Engineer: The target is the PEGA domain-containing protein from Myxococcus: MARAREMMAGAQSTSGDVALRCDPDDAEVYLDGVLQGLCSDYSGSPRGLTLGTGLHQIEVKKRGYWPYTTYYEPSGARARLTIQLRSSESVPGGSTP

The starting nanobody, numbered sequentially along its chain, is: QVQLVESGGGLVQAGGSLRLSCAASGFISSLIVMAWYRQAPGKEREWVAAISLRSGNTRYADSVKGRFTISRDNAKNTVYLQMNSLKPEDTAVYYCNVGDQSRGLDIRFYWGQGTQVTVSA

This is the structural model for those sequences.
């Protein structure tokens, strides 16, 4: 019961895949802080990024670009995340990687 | 195409409170997740809090747990960040980020322009 109650408190939690469409597509992907590979490895042809239940942190990073961090909770349905990294040359904070 | 407008920033003394709002407008399909980030001068932008608009599940950065609460008003397509017990290190520009899922499968993320929060000692 504790496990079921925990899942119910998380409400409608499911696992699933998300396909990543990144520009540039050779950016590195981190799931909950753990390096997974390149965006192109998870394009959905054939494989997306596999997610467990709950709200996950997805980070996309490449030198010369601002890091992109987002959150996604799978619904069981297929999804595609479109991620366009912004060049660090237009830095709002004044730092240039 | 989603537009985001943050508001509610300002100057407040340490120990005080502020409530930030992020209102989404424009062509919205289905908002699925919203988050707050912040960037202090000379530092990288860091995540603060996130909420799943599907489940209501929330996550918080350790530095704000117990002090900040993220919430939403579905009818207004608006997310709030209630910031209590503010500290000088909370001083930053706060940005809203939203994921909108179109028909089919695609999720696009949009950023607001930011709102300044300044916490004086």
């Amino acid at each position: 019961m504790a496990r079921a109650r925990e899942m119910m408190a998380g409400a409608q939690s499911t696992s699933g895949d998300v396909a990543l469409r990144c520009d540039p597509d050779d950016a590195e992907v981190y799931l909950d802080g753990v390096l997974q590979g390149l965006c192109s490895d998870y394009s959905g042809s054939p494989r997306g990024l596999t997610l467990g239940t709950g709200l996950h942190q997805i980070e996309v990073k490449k030198r010369g670009y601002w890091p992109y961090t987002t959150y996604y909770e799978p619904s069981g349905a297929r999804a595609r995340l479109t991620i366009q990294l912004r060049s660090s040359e237009s830095v709002p904070g004044g730092s240039t990687p | 195409q989603v537009q985001l407008v943050e508001s509610g920033g300002g100057l407040v003394q340490a120990g005080g409170s502020l409530r930030l709002s992020c209102a989404a407008s424009g062509f919205i399909s289905s908002l699925i997740v919203m988050a707050w980030y912040r960037q202090a001068p000379g530092k990288e932008r860091e995540w603060v809090a996130a909420i799943s608009l599907r489940s209501g599940n929330t996550r918080y950065a350790d530095s704000v747990k117990g002090r900040f609460t993220i919430s939403r008003d579905n009818a207004k397509n608006t997310v709030y960040l209630q910031m209590n017990s503010l500290k000088p290190e909370d001083t930053a520009v706060y940005y809203c980020n939203v994921g909108d899922q179109s028909r089919g499968l695609d999720i696009r993320f949009y950023w607001g322009q930011g709102t300044q929060v300044t916490v004086s000692a």

Analyst: The structures and binding effects here may be plausible, but all are computed rather than measured.

Engineer: Binder Q101, in CDR3, only grazes target A79. Could Q101L give a tighter hold?

Analyst: Yes, a tighter hold is predicted, so this becomes the parent sequence. Leucine still only grazes A79, but binder G104 gains a backbone hydrogen bond to target R80. The benefit may come indirectly, through loop shape.

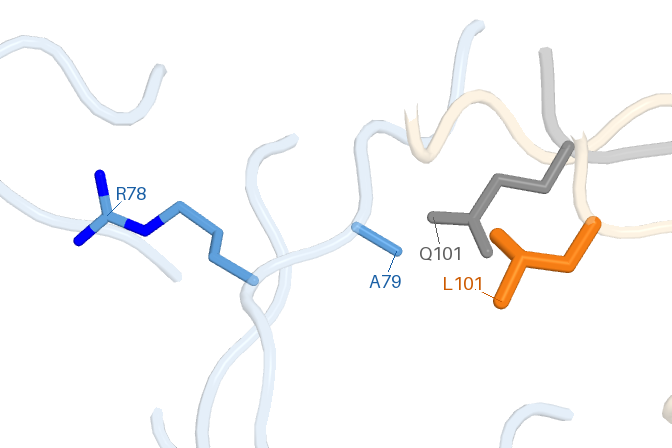
Q101L near target R78 and A79, with the old side chain gray, the new one orange and target residues blue. In every panel, a dashed line is a polar contact in that particular model; the text follows the consensus of the predictions, so the two can differ.

Engineer: Binder F109, in CDR3, rests against target L81. What happens to binding with F109N?

Analyst: It likely goes down, so F109 stays. Asparagine hydrogen-bonds to target Y68 and T70 and packs against Y68. In this parent, that apparently does not repay the lost hydrophobic contact with L81.

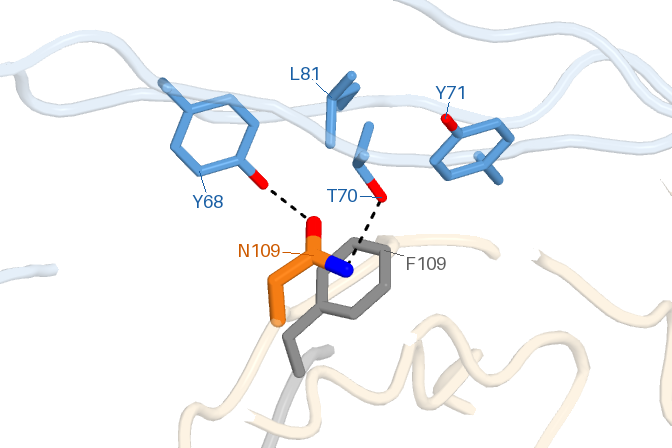
F109N with target Y68, T70, Y71 and L81.

Engineer: In CDR2, T58 brushes target L55, while R59 salt-bridges target D32 and contacts L55 and Y71. In CDR3, L105 packs against target A77, I107 against Y72 and A79, and both bond to R80's backbone. T58A/R59S/L105M/I107R: keep or toss?

Analyst: Either; predicted binding is about the same, so the parent stands. The binder docks differently, though. S59 retains L55 but loses the salt bridge, and M105 and R107 merely skim target Y68 and T69. The tie therefore says little about the original contacts.

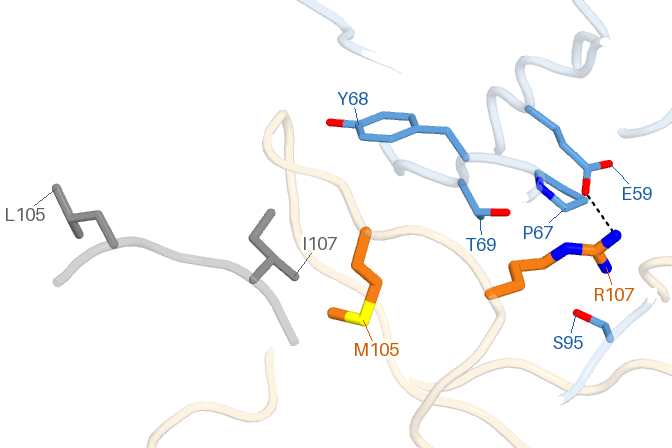
I107R and L105M near target P67, Y68 and T69, with the old binder laid onto the new pose.

Engineer: Binder I32, in CDR1, lies against target Y72, and CDR2's R54 salt-bridges target E73. L105 holds target A77 and R80, and D106 salt-bridges R80. Is I32L/R54I/L105Y/D106Y favourable or unfavourable?

Analyst: Strongly unfavourable in the prediction, with no reliable binding pose, so it is dropped. Removing both charge pairs may contribute, but no single mutation can be blamed.

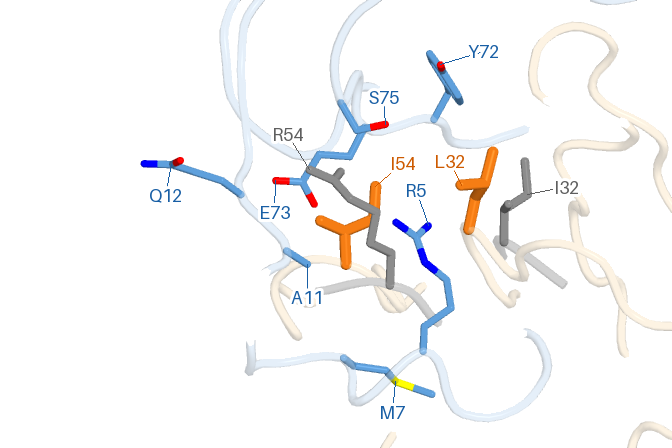
R54I and I32L near target Y72, E73 and S75.

Engineer: Binder G99, in CDR3, has no lasting target contact. Can the G99V variant out-bind the parent sequence?

Analyst: No, it is predicted to fall short, and G99 stays. Valine lightly touches target T70 and Y71, while binder V33 gains packing on target L55 and binder I107 on target R80. These contacts do not explain the decline.

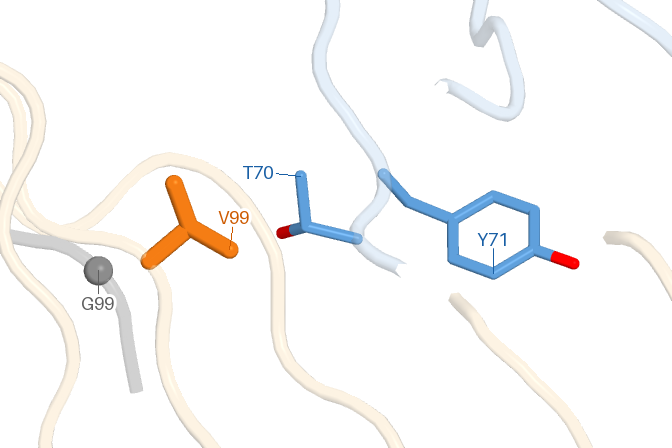
G99V beside target T70 and Y71.

Engineer: Binder D106 forms that salt bridge with target R80. Could D106Y alone tighten the hold?

Analyst: No, the modelled hold is looser, so aspartate stays. Tyrosine packs against R80 and hydrogen-bonds to it, but the charge pairing disappears, as does binder G104's bond to R80. That arginine seems to prefer an acidic partner.

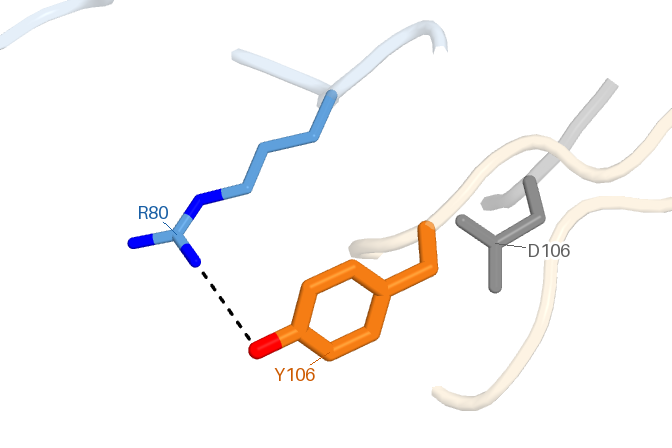
D106Y beside target R80.

Engineer: Binder G104 hydrogen-bonds to target R80 through its backbone. What happens to binding with G104Y?

Analyst: It likely stays put, and the parent is unchanged. The bond survives, presumably because it needs no particular side chain, and the ring adds no contact.

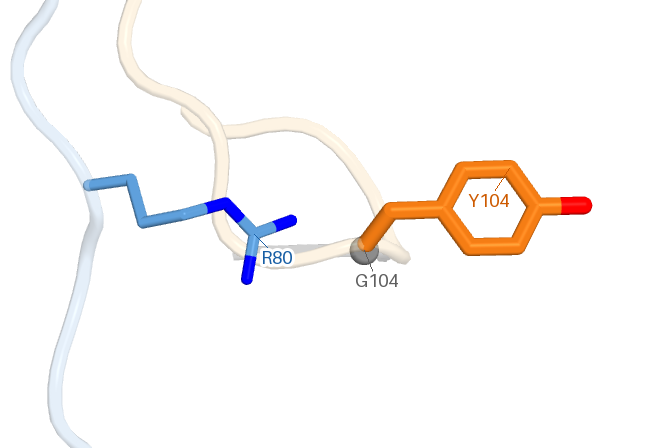
G104Y beside target R80.

Engineer: Binder V33 in CDR1 and A50 in CDR2 pack against target Y71. S52 hydrogen-bonds to target E73, and R59 contacts D32, L55 and Y71. V33M/A50I/S52R/R59T: keep or toss?

Analyst: Toss; predicted binding worsens sharply, and no convincing pose emerges. Enlarging several small residues may crowd target Y71 and E73, though their effects cannot be separated.

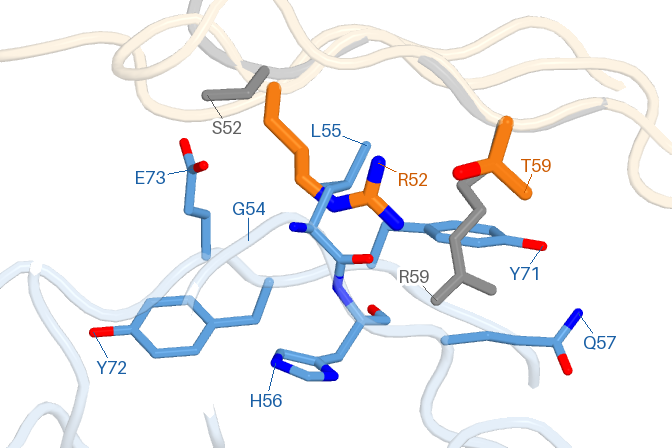
R59T and S52R near target L55, Y71 and E73, with the variant laid onto the earlier design's pose.

Engineer: Binder R59 salt-bridges target D32, bonds to L55's backbone and packs against L55 and Y71. Is R59L alone favourable or unfavourable?

Analyst: Neither; it looks neutral in the prediction, so R59 remains. Leucine loses the polar bonds but packs against target L55, H56 and Y71, and binder A35 also reaches Y71. Extra packing may offset the lost salt bridge.

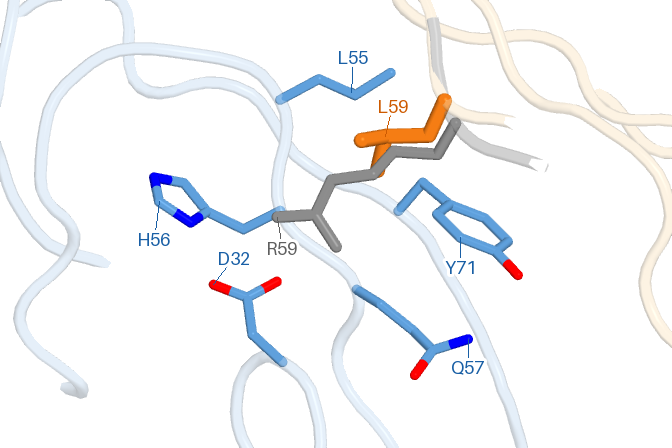
R59L among target D32, L55, H56 and Y71.

Engineer: Binder S55, in CDR2, hydrogen-bonds to target E73. Can the S55W variant out-bind the parent?

Analyst: No, its computed binding falls short, so serine stays. Tryptophan lies against target Q12, S13 and E73 but loses the hydrogen bond. A small hydroxyl probably suits that carboxylate better than bulk does.

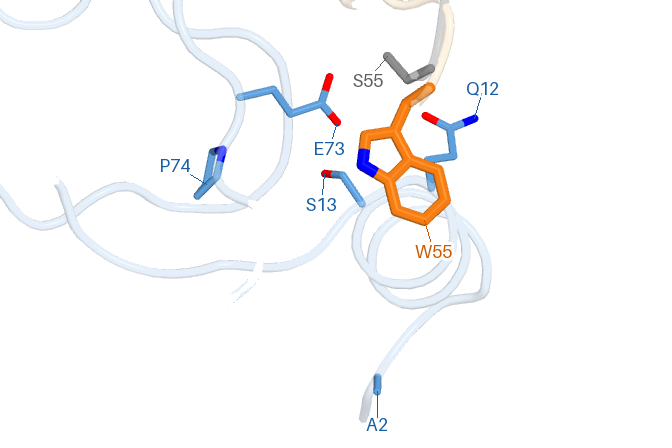
S55W near target Q12, S13 and E73.

Engineer: Binder S52 and N57, both in CDR2, hydrogen-bond to target E73, while L105 and D106 engage target R80. Could S52L/N57S/L105I/D106S give a tighter hold?

Analyst: No, a far looser hold is predicted, with no dependable pose, and the parent stands. Disturbing the polar contacts to E73 and R80 together is a plausible cause.

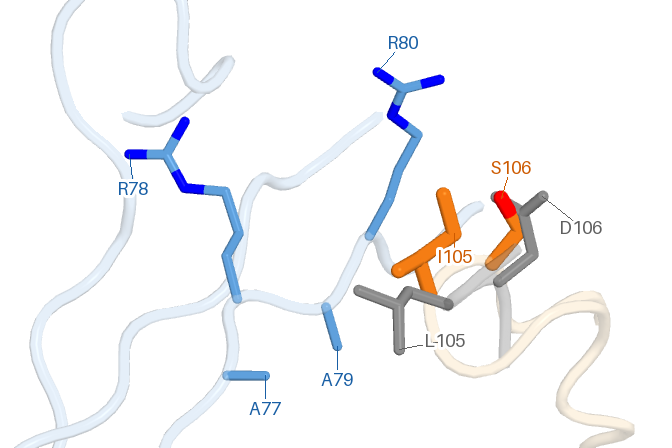
L105I and D106S near target A77, A79 and R80.

Engineer: Back to binder F109, which leans on target L81. What happens to binding with F109L?

Analyst: It likely goes down, so F109 is retained. Leucine packs against target Y68 and L81, so staying hydrophobic is not enough. Shape may matter, but the contacts give no clear explanation.

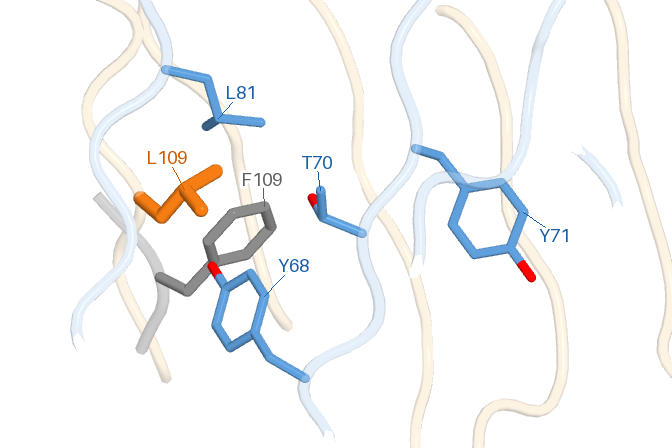
F109L with target Y68, T70, Y71 and L81.

Engineer: Binder I28, in CDR1, and G99 make no steady contact. N57 bonds to target E73, and L105 holds target A77 and R80. I28T/N57E/G99V/L105G: keep or toss?

Analyst: Keep; predicted binding improves, making this the parent sequence. T28 stays uninvolved, and E57 switches to target L55, packing against it and bonding to its backbone. V99 meets target Y72, and G105 preserves the backbone bond to R80. Binder I32 gains target E73, and binder V33 gains L55 and Y72. Tighter packing may help, but no mutation earns sole credit, and G99V alone was unfavourable.

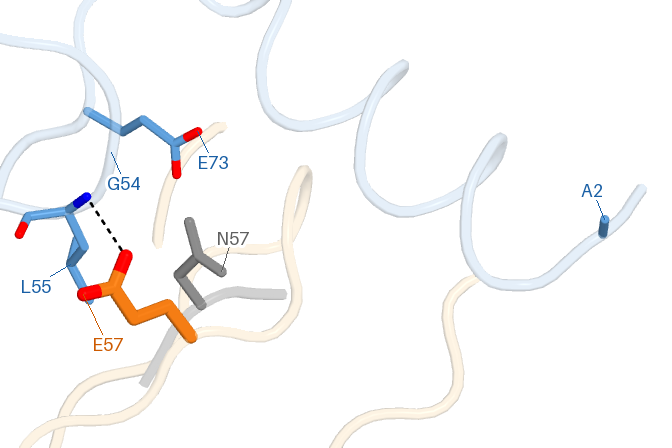
N57E near target G54, L55 and E73.

Engineer: Binder I107 now nestles among target V18, Y72, A79, R80 and L81, and bonds to R80's backbone. Is I107G favourable or unfavourable?

Analyst: Very unfavourable, by the prediction, so I107 stays. The backbone bond persists, but the side-chain packing vanishes, and binder I32 and R54 lose packing on target E73. In this pose, isoleucine probably anchors CDR3 in a largely hydrophobic patch.

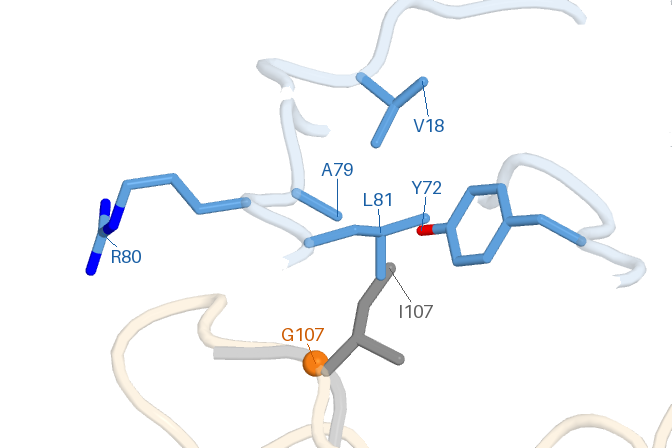
I107G among target V18, Y72, A79, R80 and L81.

Engineer: In the current parent, binder F109 packs against target T70, L81 and P97. Can the F109N variant out-bind it?

Analyst: Yes, it is predicted to, and it becomes the parent sequence. Asparagine hydrogen-bonds to target Y68 and T70, just as it did when this mutation was unfavourable. The intervening mutations may make the ring dispensable, perhaps because binder I107 now also covers target L81.

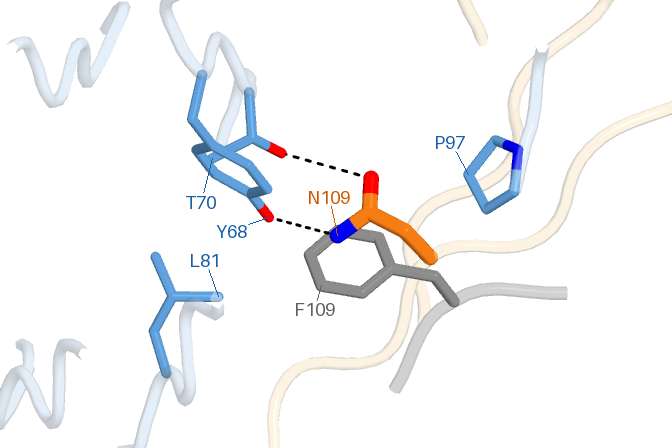
F109N with target Y68, T70, L81 and P97.

Engineer: Binder V99 lightly touches target T70, Y71 and Y72. Could V99Y give a tighter hold?

Analyst: No, the modelled hold is much looser, so valine stays. Tyrosine packs against T70 and hydrogen-bonds to it, but binder I32, V33 and S52 lose packing on target E73, Y72 and L55, respectively. The large ring probably displaces the neighbouring loops.

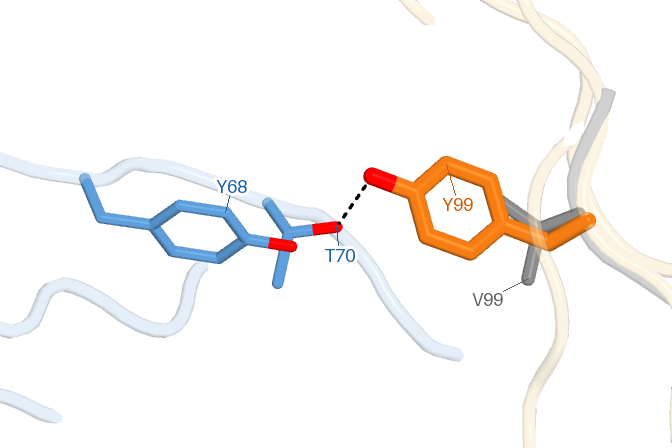
V99Y near target Y68 and T70, with the old binder laid onto the new pose.

Engineer: Which design comes out best overall?

Analyst: The one carrying I28T/N57E/G99V/Q101L/L105G/F109N, predicted to bind far better than the start: QVQLVESGGGLVQAGGSLRLSCAASGFTSSLIVMAWYRQAPGKEREWVAAISLRSGETRYADSVKGRFTISRDNAKNTVYLQMNSLKPEDTAVYYCNVVDLSRGGDIRNYWGQGTQVTVSA

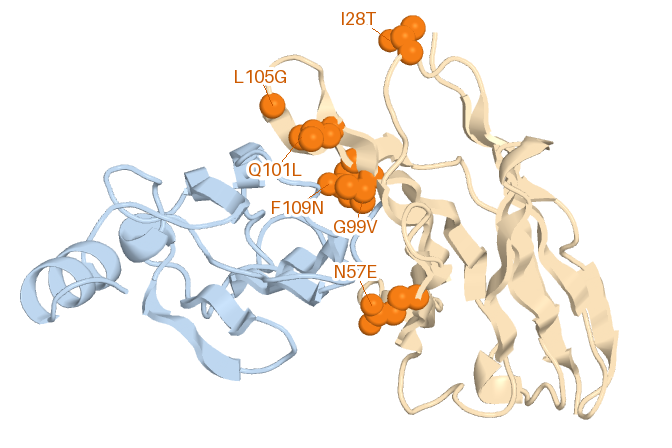
The final complex, with the target pale blue, the binder pale orange and side chains that differ from the start as orange spheres.

Engineer: What does this target want from a binder?

Analyst: The predictions favour hydrophobic packing around target Y71 and Y72, supplied by binder I32, V33, A50 and framework W47, with I107 filling the patch by target V18 and L81. Target R80 suits backbone bonds from binder positions 104, 105 and 107, plus an acid at 106. Target E73 suits the small hydroxyls of binder S52 and S55 and the positive charge of R54.

Binder position 59 accepts arginine or leucine. At 109, asparagine is favoured only alongside the mutations at 28, 57, 99 and 105, and phenylalanine is preferred without them. The predictions argue against bulky aromatics at 55, 99 and 106, stripping the side chain from 107, and disturbing the partners of target E73 and R80 together.